The binder covers a surface of 4a-hydroxytetrahydrobiopterin dehydratase formed by a helix, the exposed edge of a neighbouring strand and the adjoining loops. The surface is largely hydrophobic at one end and more polar at the other.

Target sequence: MELSDERCVPCRDGAPTLTSEDLETLLPNLDGWQVVDHHHFHKLWSFPDFQSALDWINRAGAVCEEAGHHADFSLGWGRAEAVIYTHKVDGLTRADAVLAAKLDAIGATPATSNGDYAAASPGSGSESEALSSMV

Starting design, a 65-residue minibinder: MIELFPEENGFTIVILLYDPENDEYLTIYIEPAKGPMSQEEGLKLAQKEYNNLKKLQDERLRKSQ

Backbone model:
């Protein structure tokens, strides 16, 4: 059974976060996600233009709605990014890893995912600078 | 909800879709100004995307009743 087939279980307040051992077990099932500060997953996808990135974001949003678990996305010309963590616990849960795996399944099908790890950077990556200033 | 934020060299549009079942937001930051898109075109695209996601959410919430 693939991790992407698993149901995202709703998180209650105080639910346990993933340990380093949990991440070591889960990360091999994920394609190119970076763990940032033991707090969130981050991944970037590259596309040839704005429309193809938008199409991917549309599909990713639908995956989130179907799963009942969500990410923070950003979209620009030729790129999309996702930041995944469970806000109720301010950290990573198994549902975050399941969602990351579901998003990987999209990238394997329609557009070439360029899931390079970002250079080790704290937070949600320096390429999201404009997003930070908007929030 | 859809918000437009003017910037020095363009704009950013933010889609915020609240999920009351999970007490979470789906957040999408759209930076069409880094491509050949007007604010009007960006808002139309964002509205279409929001409506599609809202429809999917409504179906899920209805079925969970």
């Amino acid at each position: 059974m693939e991790l992407s087939d698993e149901r995202c279980v709703p998180c209650r307040d105080g639910a346990p976060t993933l340990t380093s051992e949990d991440l070591e077990t889960l990360l091999p099932n994920l394609d190119g996600w970076q763990v940032v500060d033991h707090h969130h997953f981050h991944k970037l996808w590259s596309f040839p233009d704005f429309q193809s990135a938008l199409d991917w974001i549309n599909r990713a949003g639908a995956v989130c709605e179907e799963a009942g678990h969500h990410a923070d996305f950003s979209l620009g010309w030729g790129r999309a990014e996702a930041v995944i963590y469970t806000h109720k616990v301010d950290g990573l849960t198994r549902a975050d890893a399941v969602l990351a795996a579901k998003l990987d399944a999209i990238g394997a099908t329609p557009a070439t995912s360029n899931g390079d790890y970002a250079a080790a950077s704290p937070g949600s990556g320096s390429e999201s600078e404009a997003l930070s200033s908007m929030v | 909800m859809i918000e437009l934020f003017p910037e020095e060299n363009g704009f950013t549009i933010v889609i915020l879709l609240y999920d009351p079942e999970n007490d979470e937001y789906l957040t999408i930051y759209i930076e069409p100004a880094k491509g050949p898109m007007s604010q009007e075109e960006g808002l139309k695209l964002a509205q279409k995307e929001y409506n599609n996601l809202k429809k999917l959410q409504d179906e899920r919430l209805r079925k969970s009743q």

The binder's third strand pairs with the backbone of target F73 and L75, while its helix lies along the target helix from L54 to E65. Each design is compared with the reference, the best design so far, which is initially the starting sequence. All structures and effects are computed, and none has been confirmed by experiment.

With D to S at position 23 and Y to I at position 29, predicted binding stays where it was. Binder position 23 grazes target K88 either way. Binder I29 keeps the backbone hydrogen bonds to target F73 and L75 and still rests against S74, suggesting that strand pairing does not need the aromatic ring. Neither mutation is kept.

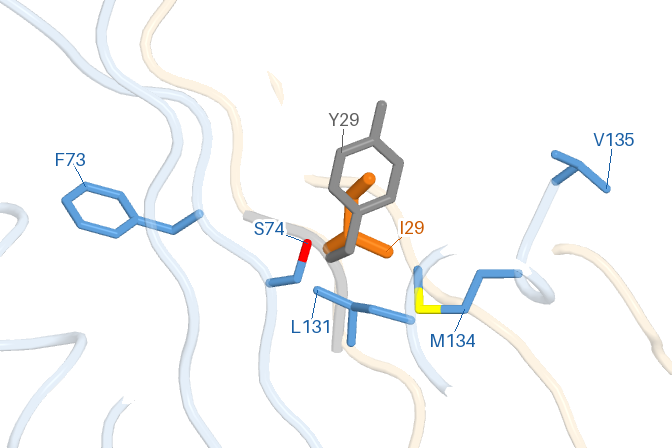
Y to I at position 29, with the old side chain gray, the new one orange and target residues, including F73 and S74, blue. These views use one predicted model apiece and draw its polar contacts as dashes; some don't hold up in repeat predictions, and the text doesn't count them.

Assessed with D to Q at position 23, the binder is predicted to perform like the reference. Glutamine, like aspartate, only brushes target K88, so the negative charge probably contributes little. The reference is unchanged.

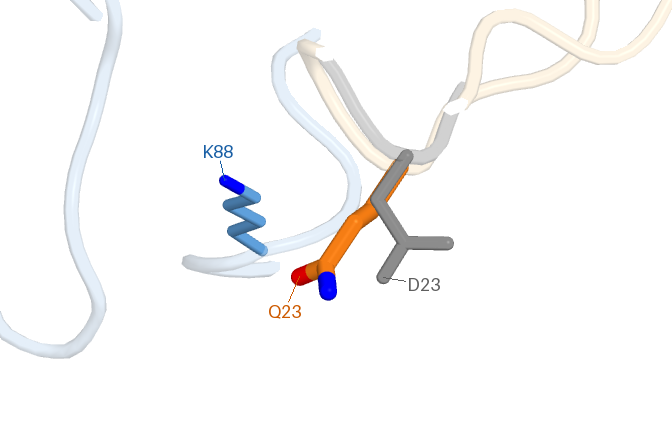
D to Q at position 23, beside target K88.

It would seem that P to Y at position 32, with R to K at position 60, leaves predicted affinity far lower. The variant cannot be placed reliably on the target and is dropped. In the reference, binder P32 lies against target F50, and binder R60 forms a salt bridge with target E65 and a hydrogen bond to its backbone. Tyrosine may fit poorly, or lysine may fail to reproduce arginine's two interactions, but the effects are not separated.

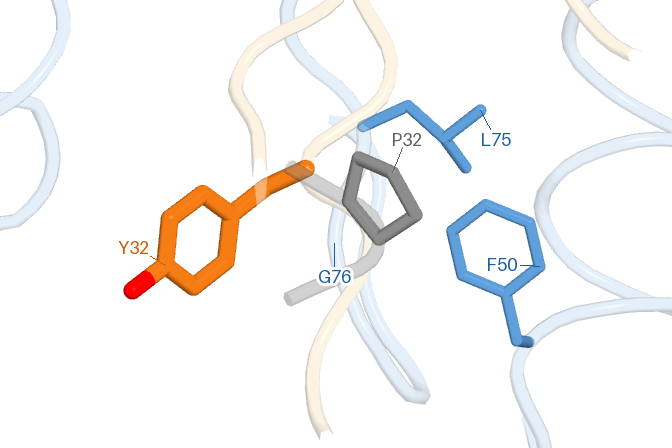
P to Y at position 32, overlaid on the reference pose near target F50, L75 and G76.

The mutant with E to Q at position 24 is expected to bind much as the reference does. Binder residue 24 gives up a hydrogen bond to target H70 and meets target H87 instead. Binder D19 now bonds to that same H70, which may compensate along with new polar contacts on the third strand. Glutamate stays.

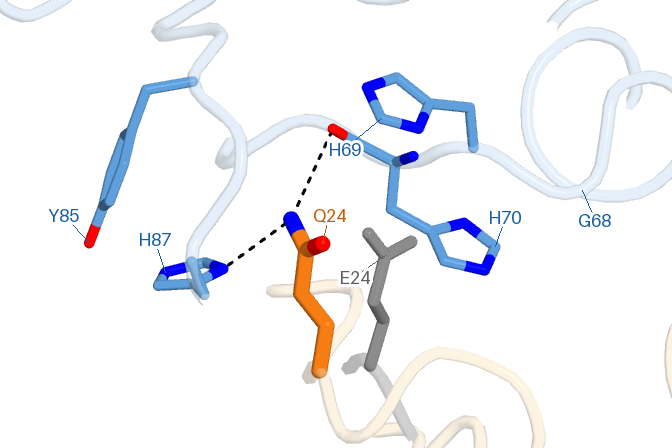
E to Q at position 24, near target H70 and H87.

When it comes to F to M at position 5 and N to L at position 52, modelled binding is about unchanged. Binder position 5 has no lasting contact with the target in either form. Binder L52 only skims target N58, to which asparagine made a hydrogen bond, so that bond appears dispensable here. Neither mutation is carried forward.

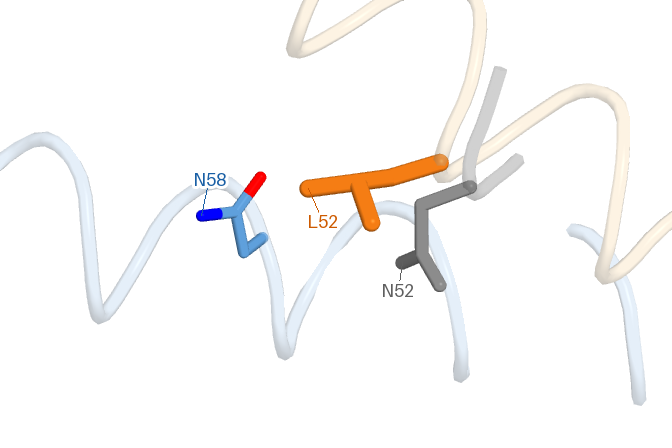
N to L at position 52, beside target N58.

Assessed with I to W at position 30 and N to T at position 52, the binder is predicted to fall far short of the reference. No dependable complex emerges, and both are discarded. Binder I30 normally sits against target F50 and L75, where a bulky indole may not fit. The tolerance of leucine at position 52 points toward the tryptophan, although threonine, which suits helices less well, could also contribute.

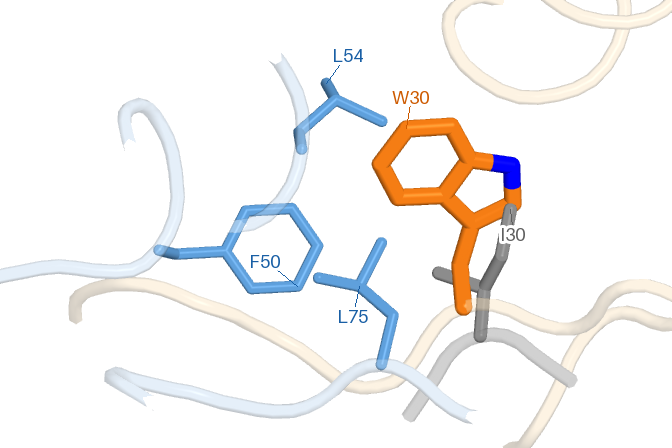
I to W at position 30, overlaid on the reference pose near target F50, L54 and L75.

It would seem that T to K at position 27 leaves predicted affinity where it was. The backbone hydrogen bond to target F73 persists, and the lysine lies against target D72. The opposite charges bring no evident benefit, perhaps because water screens them, and threonine is retained.

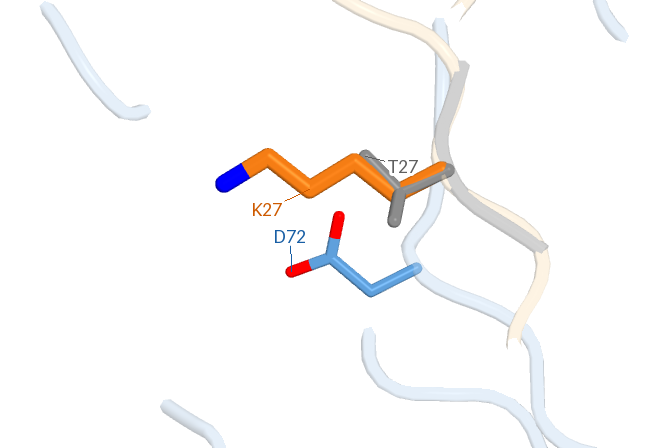
T to K at position 27, beside target D72.

The mutant with M to L at position 37 is predicted to bind like the reference and is not adopted. Both side chains reach from a binder loop to target F50, and their similar size and hydrophobicity plausibly make them interchangeable.

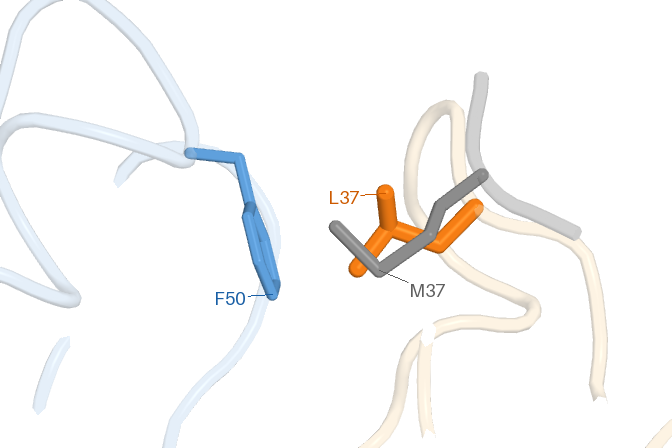
M to L at position 37, beside target F50.

For E to D at position 31, computed binding holds level. This binder residue bonds to target L75 through its backbone, an interaction that survives shortening of the side chain and probably explains the tolerance. The reference stands.

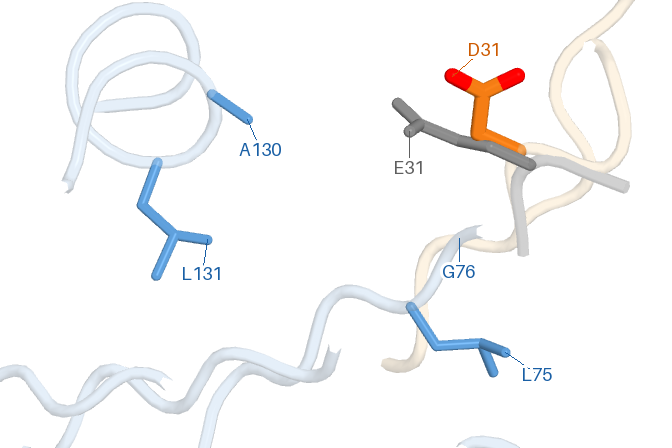
E to D at position 31, near target L75 and G76.

Assessed with Y to H at position 25 and E to M at position 31, the binder matches the reference in predicted binding. Binder position 25 remains at the margin of target H70. Binder M31 preserves the backbone bond to target L75 and adds a contact with A130, without evident gain. Neither mutation is kept.

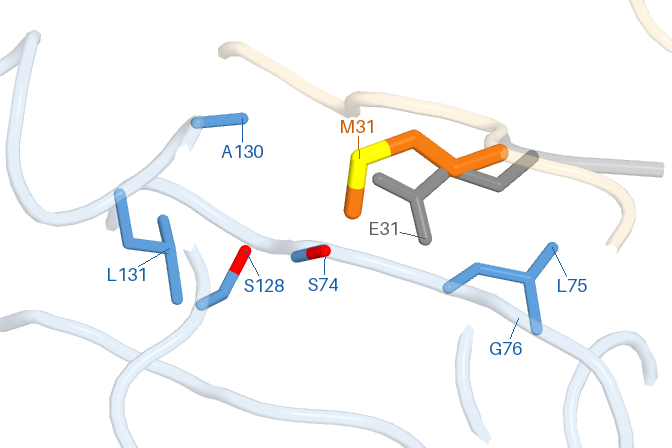
E to M at position 31, near target S74, L75 and A130.

It appears that N to E at position 22 leaves modelled affinity about the same. Glutamate still rests on target G68 but loses asparagine's hydrogen bond to that residue's backbone, suggesting that this loop bond matters little. Asparagine remains.

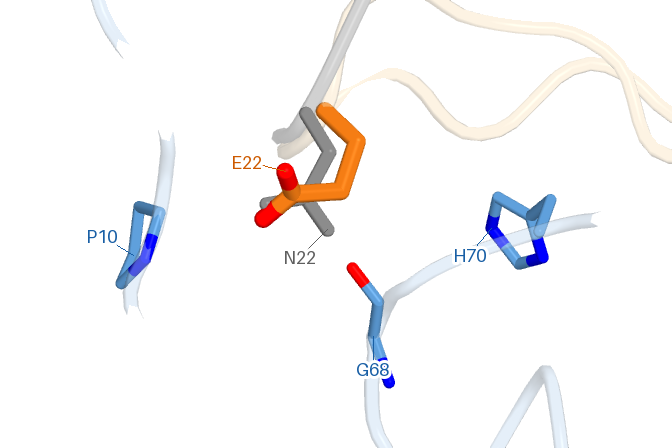
N to E at position 22, near target P10, G68 and H70.

The mutant with L to S at position 53 is expected to bind far less avidly than the reference and is rejected. Binder L53 covers target G61, where the absence of a side chain leaves a hollow on the helix. With serine, the binder finds no reliable placement, probably because a small polar group cannot fill that space.

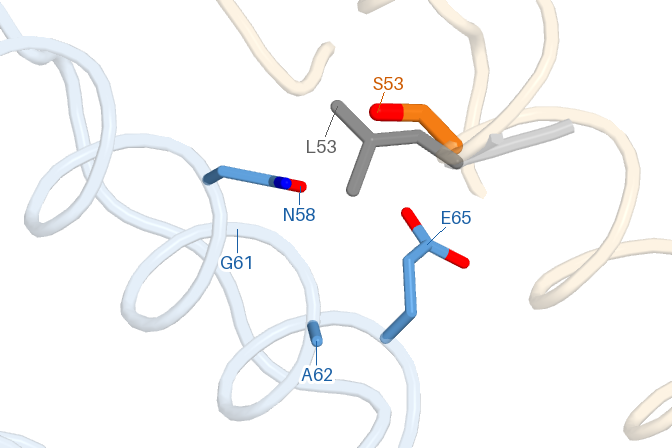
L to S at position 53, overlaid on the reference pose near target N58, G61 and A62.

When it comes to P to F at position 36, predicted binding gets much better. Proline contacts only target W77, whereas phenylalanine reaches both W77 and F50. Target F50 also gains a contact with binder L45 while losing one with binder P32. The larger ring likely buries more of this aromatic patch, and the design becomes the reference.

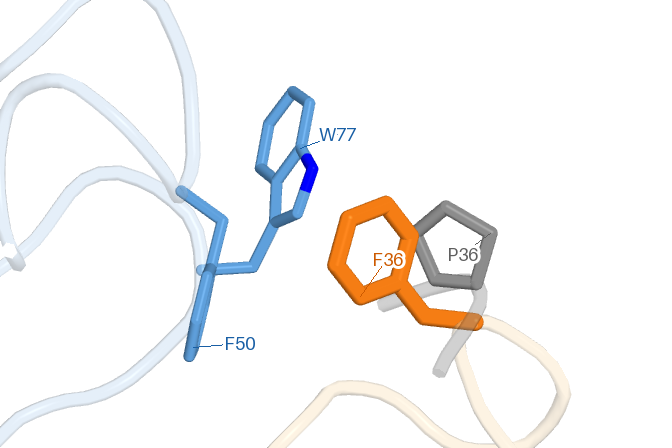
P to F at position 36, with target F50 and W77.

Assessed with E to H at position 24, the binder is predicted to underperform the new reference. There, binder E24 lies against target H70 and bonds to its backbone. Histidine turns to target H87 instead, and binder N22 loses its packing against target G68. A looser hold on this target loop may explain the decline, and the mutation is dropped.

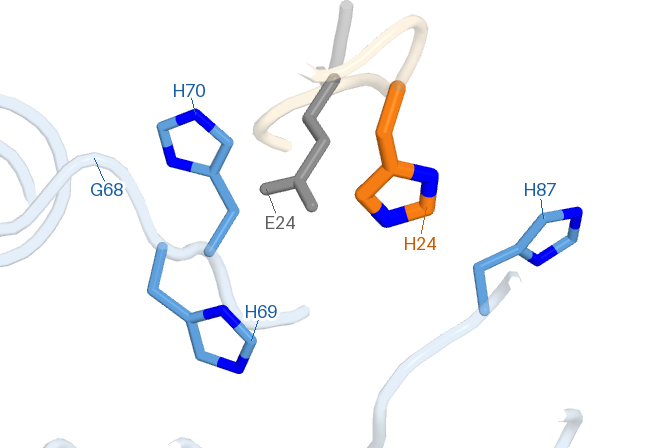
E to H at position 24, near target G68, H70 and H87.

It would seem that E to Q at position 24, with F to I at position 36, leaves predicted affinity lower. Binder Q24 trades target H70 for H87. Binder I36 still touches target F50 and W77, but binder L45 and E49 lose their contacts with target F50 and L54, respectively. Glutamine was neutral earlier, which hints that the missing ring matters, although that comparison used a different reference. Neither mutation is retained.

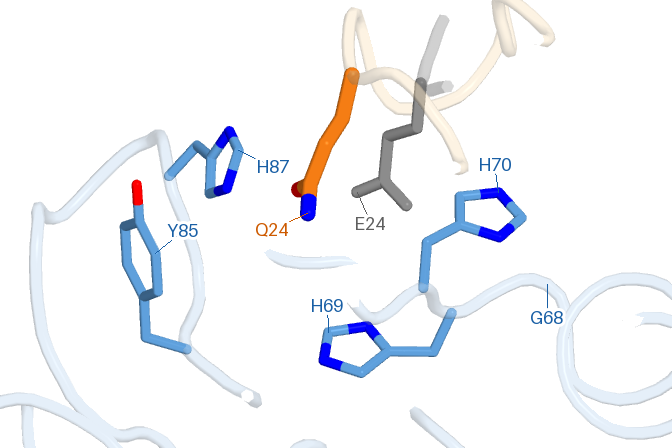
E to Q at position 24, near target H69, H70 and H87.

The mutant with T to K at position 27, now alongside binder F36, is expected to bind just as the reference does. Lysine again meets target D72, and its backbone bonds to target A71 as well as F73. The added contacts bring no clear advantage, so the reference stands.

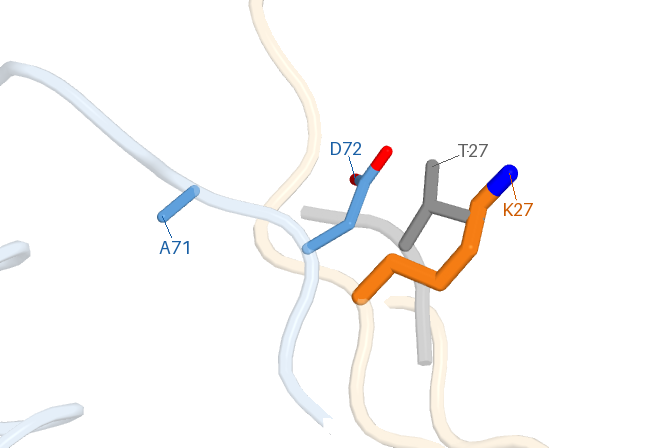
T to K at position 27, with target A71 and D72.

With T to S at position 27, modelled binding stays where it was. Serine makes backbone bonds to target A71 and F73 and a hydrogen bond to D72. The similar results for threonine, lysine and serine suggest that this position works mainly through its backbone. Threonine is kept.

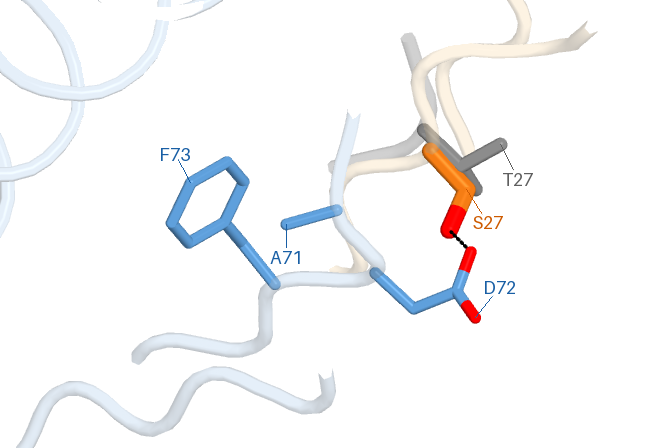
T to S at position 27, with target A71, D72 and F73.

Assessed with E to T at position 49, the binder is predicted to outperform the reference. Binder E49 rests against target L54 in that reference, whereas threonine forms a hydrogen bond with target N58. A short, neutral hydroxyl side chain may suit this spot by engaging the amide while removing a charge from beside the leucine. This design becomes the reference.

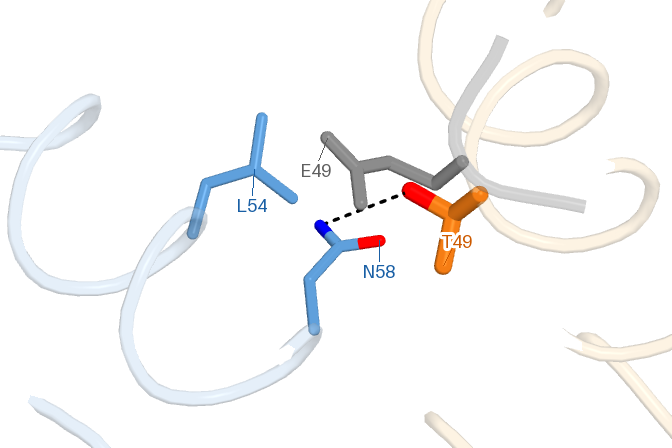
E to T at position 49, with target L54 and N58.

It would seem that P to F at position 32, with L to I at position 45, leaves predicted affinity higher. Binder F32 settles against target F50, which the proline only grazes, while binder M37 loses its contact with that ring. Binder I45 meets target L54 as leucine does, and binder N22 gains a backbone hydrogen bond to target K88. Added aromatic packing is a plausible cause, but neither mutation is tested alone. Both are carried forward.

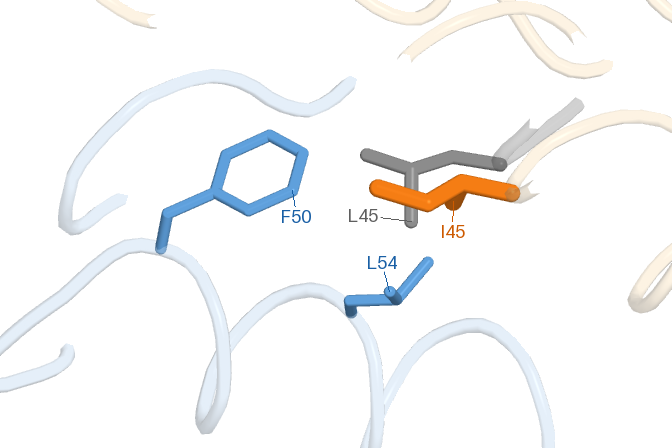
L to I at position 45, with target F50 and L54.

The best design overall differs from the start by carrying F32, F36, I45 and T49, and is predicted to bind far better, with a confidently modelled interface.

Final sequence: MIELFPEENGFTIVILLYDPENDEYLTIYIEFAKGFMSQEEGLKIAQKTYNNLKKLQDERLRKSQ

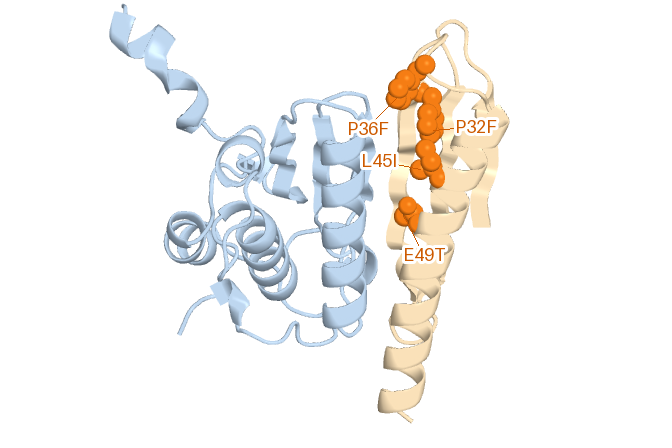
The final complex, with the target pale blue, the binder pale orange and side chains that differ from the start as orange spheres.

The predictions favor a binder that pairs a strand with target F73 and L75 and covers the adjacent hydrophobic surface. Binder positions 27, 29 and 31 supply the backbone bonds and accept varied side chains, while L26, I28 and I30 provide aliphatic packing. The clearest gain comes from phenylalanine at binder position 36, against target F50 and W77. Phenylalanine at 32 and isoleucine at 45 are favored as a pair. Along the binder helix, the preference is for threonine at 49, facing target N58, and a substantial hydrophobic residue such as leucine at 53, over target G61. At the polar end, the best design keeps binder E24 against target H70 and binder Q57 and R60 against target E65.

The predictions disfavor serine at binder position 53 and, less strongly, histidine at 24. Tryptophan at 30, tyrosine at 32, isoleucine at 36, threonine at 52 and lysine at 60 also warrant caution, although each appears only alongside another mutation. Extra polar contacts along the strand offer little predicted benefit.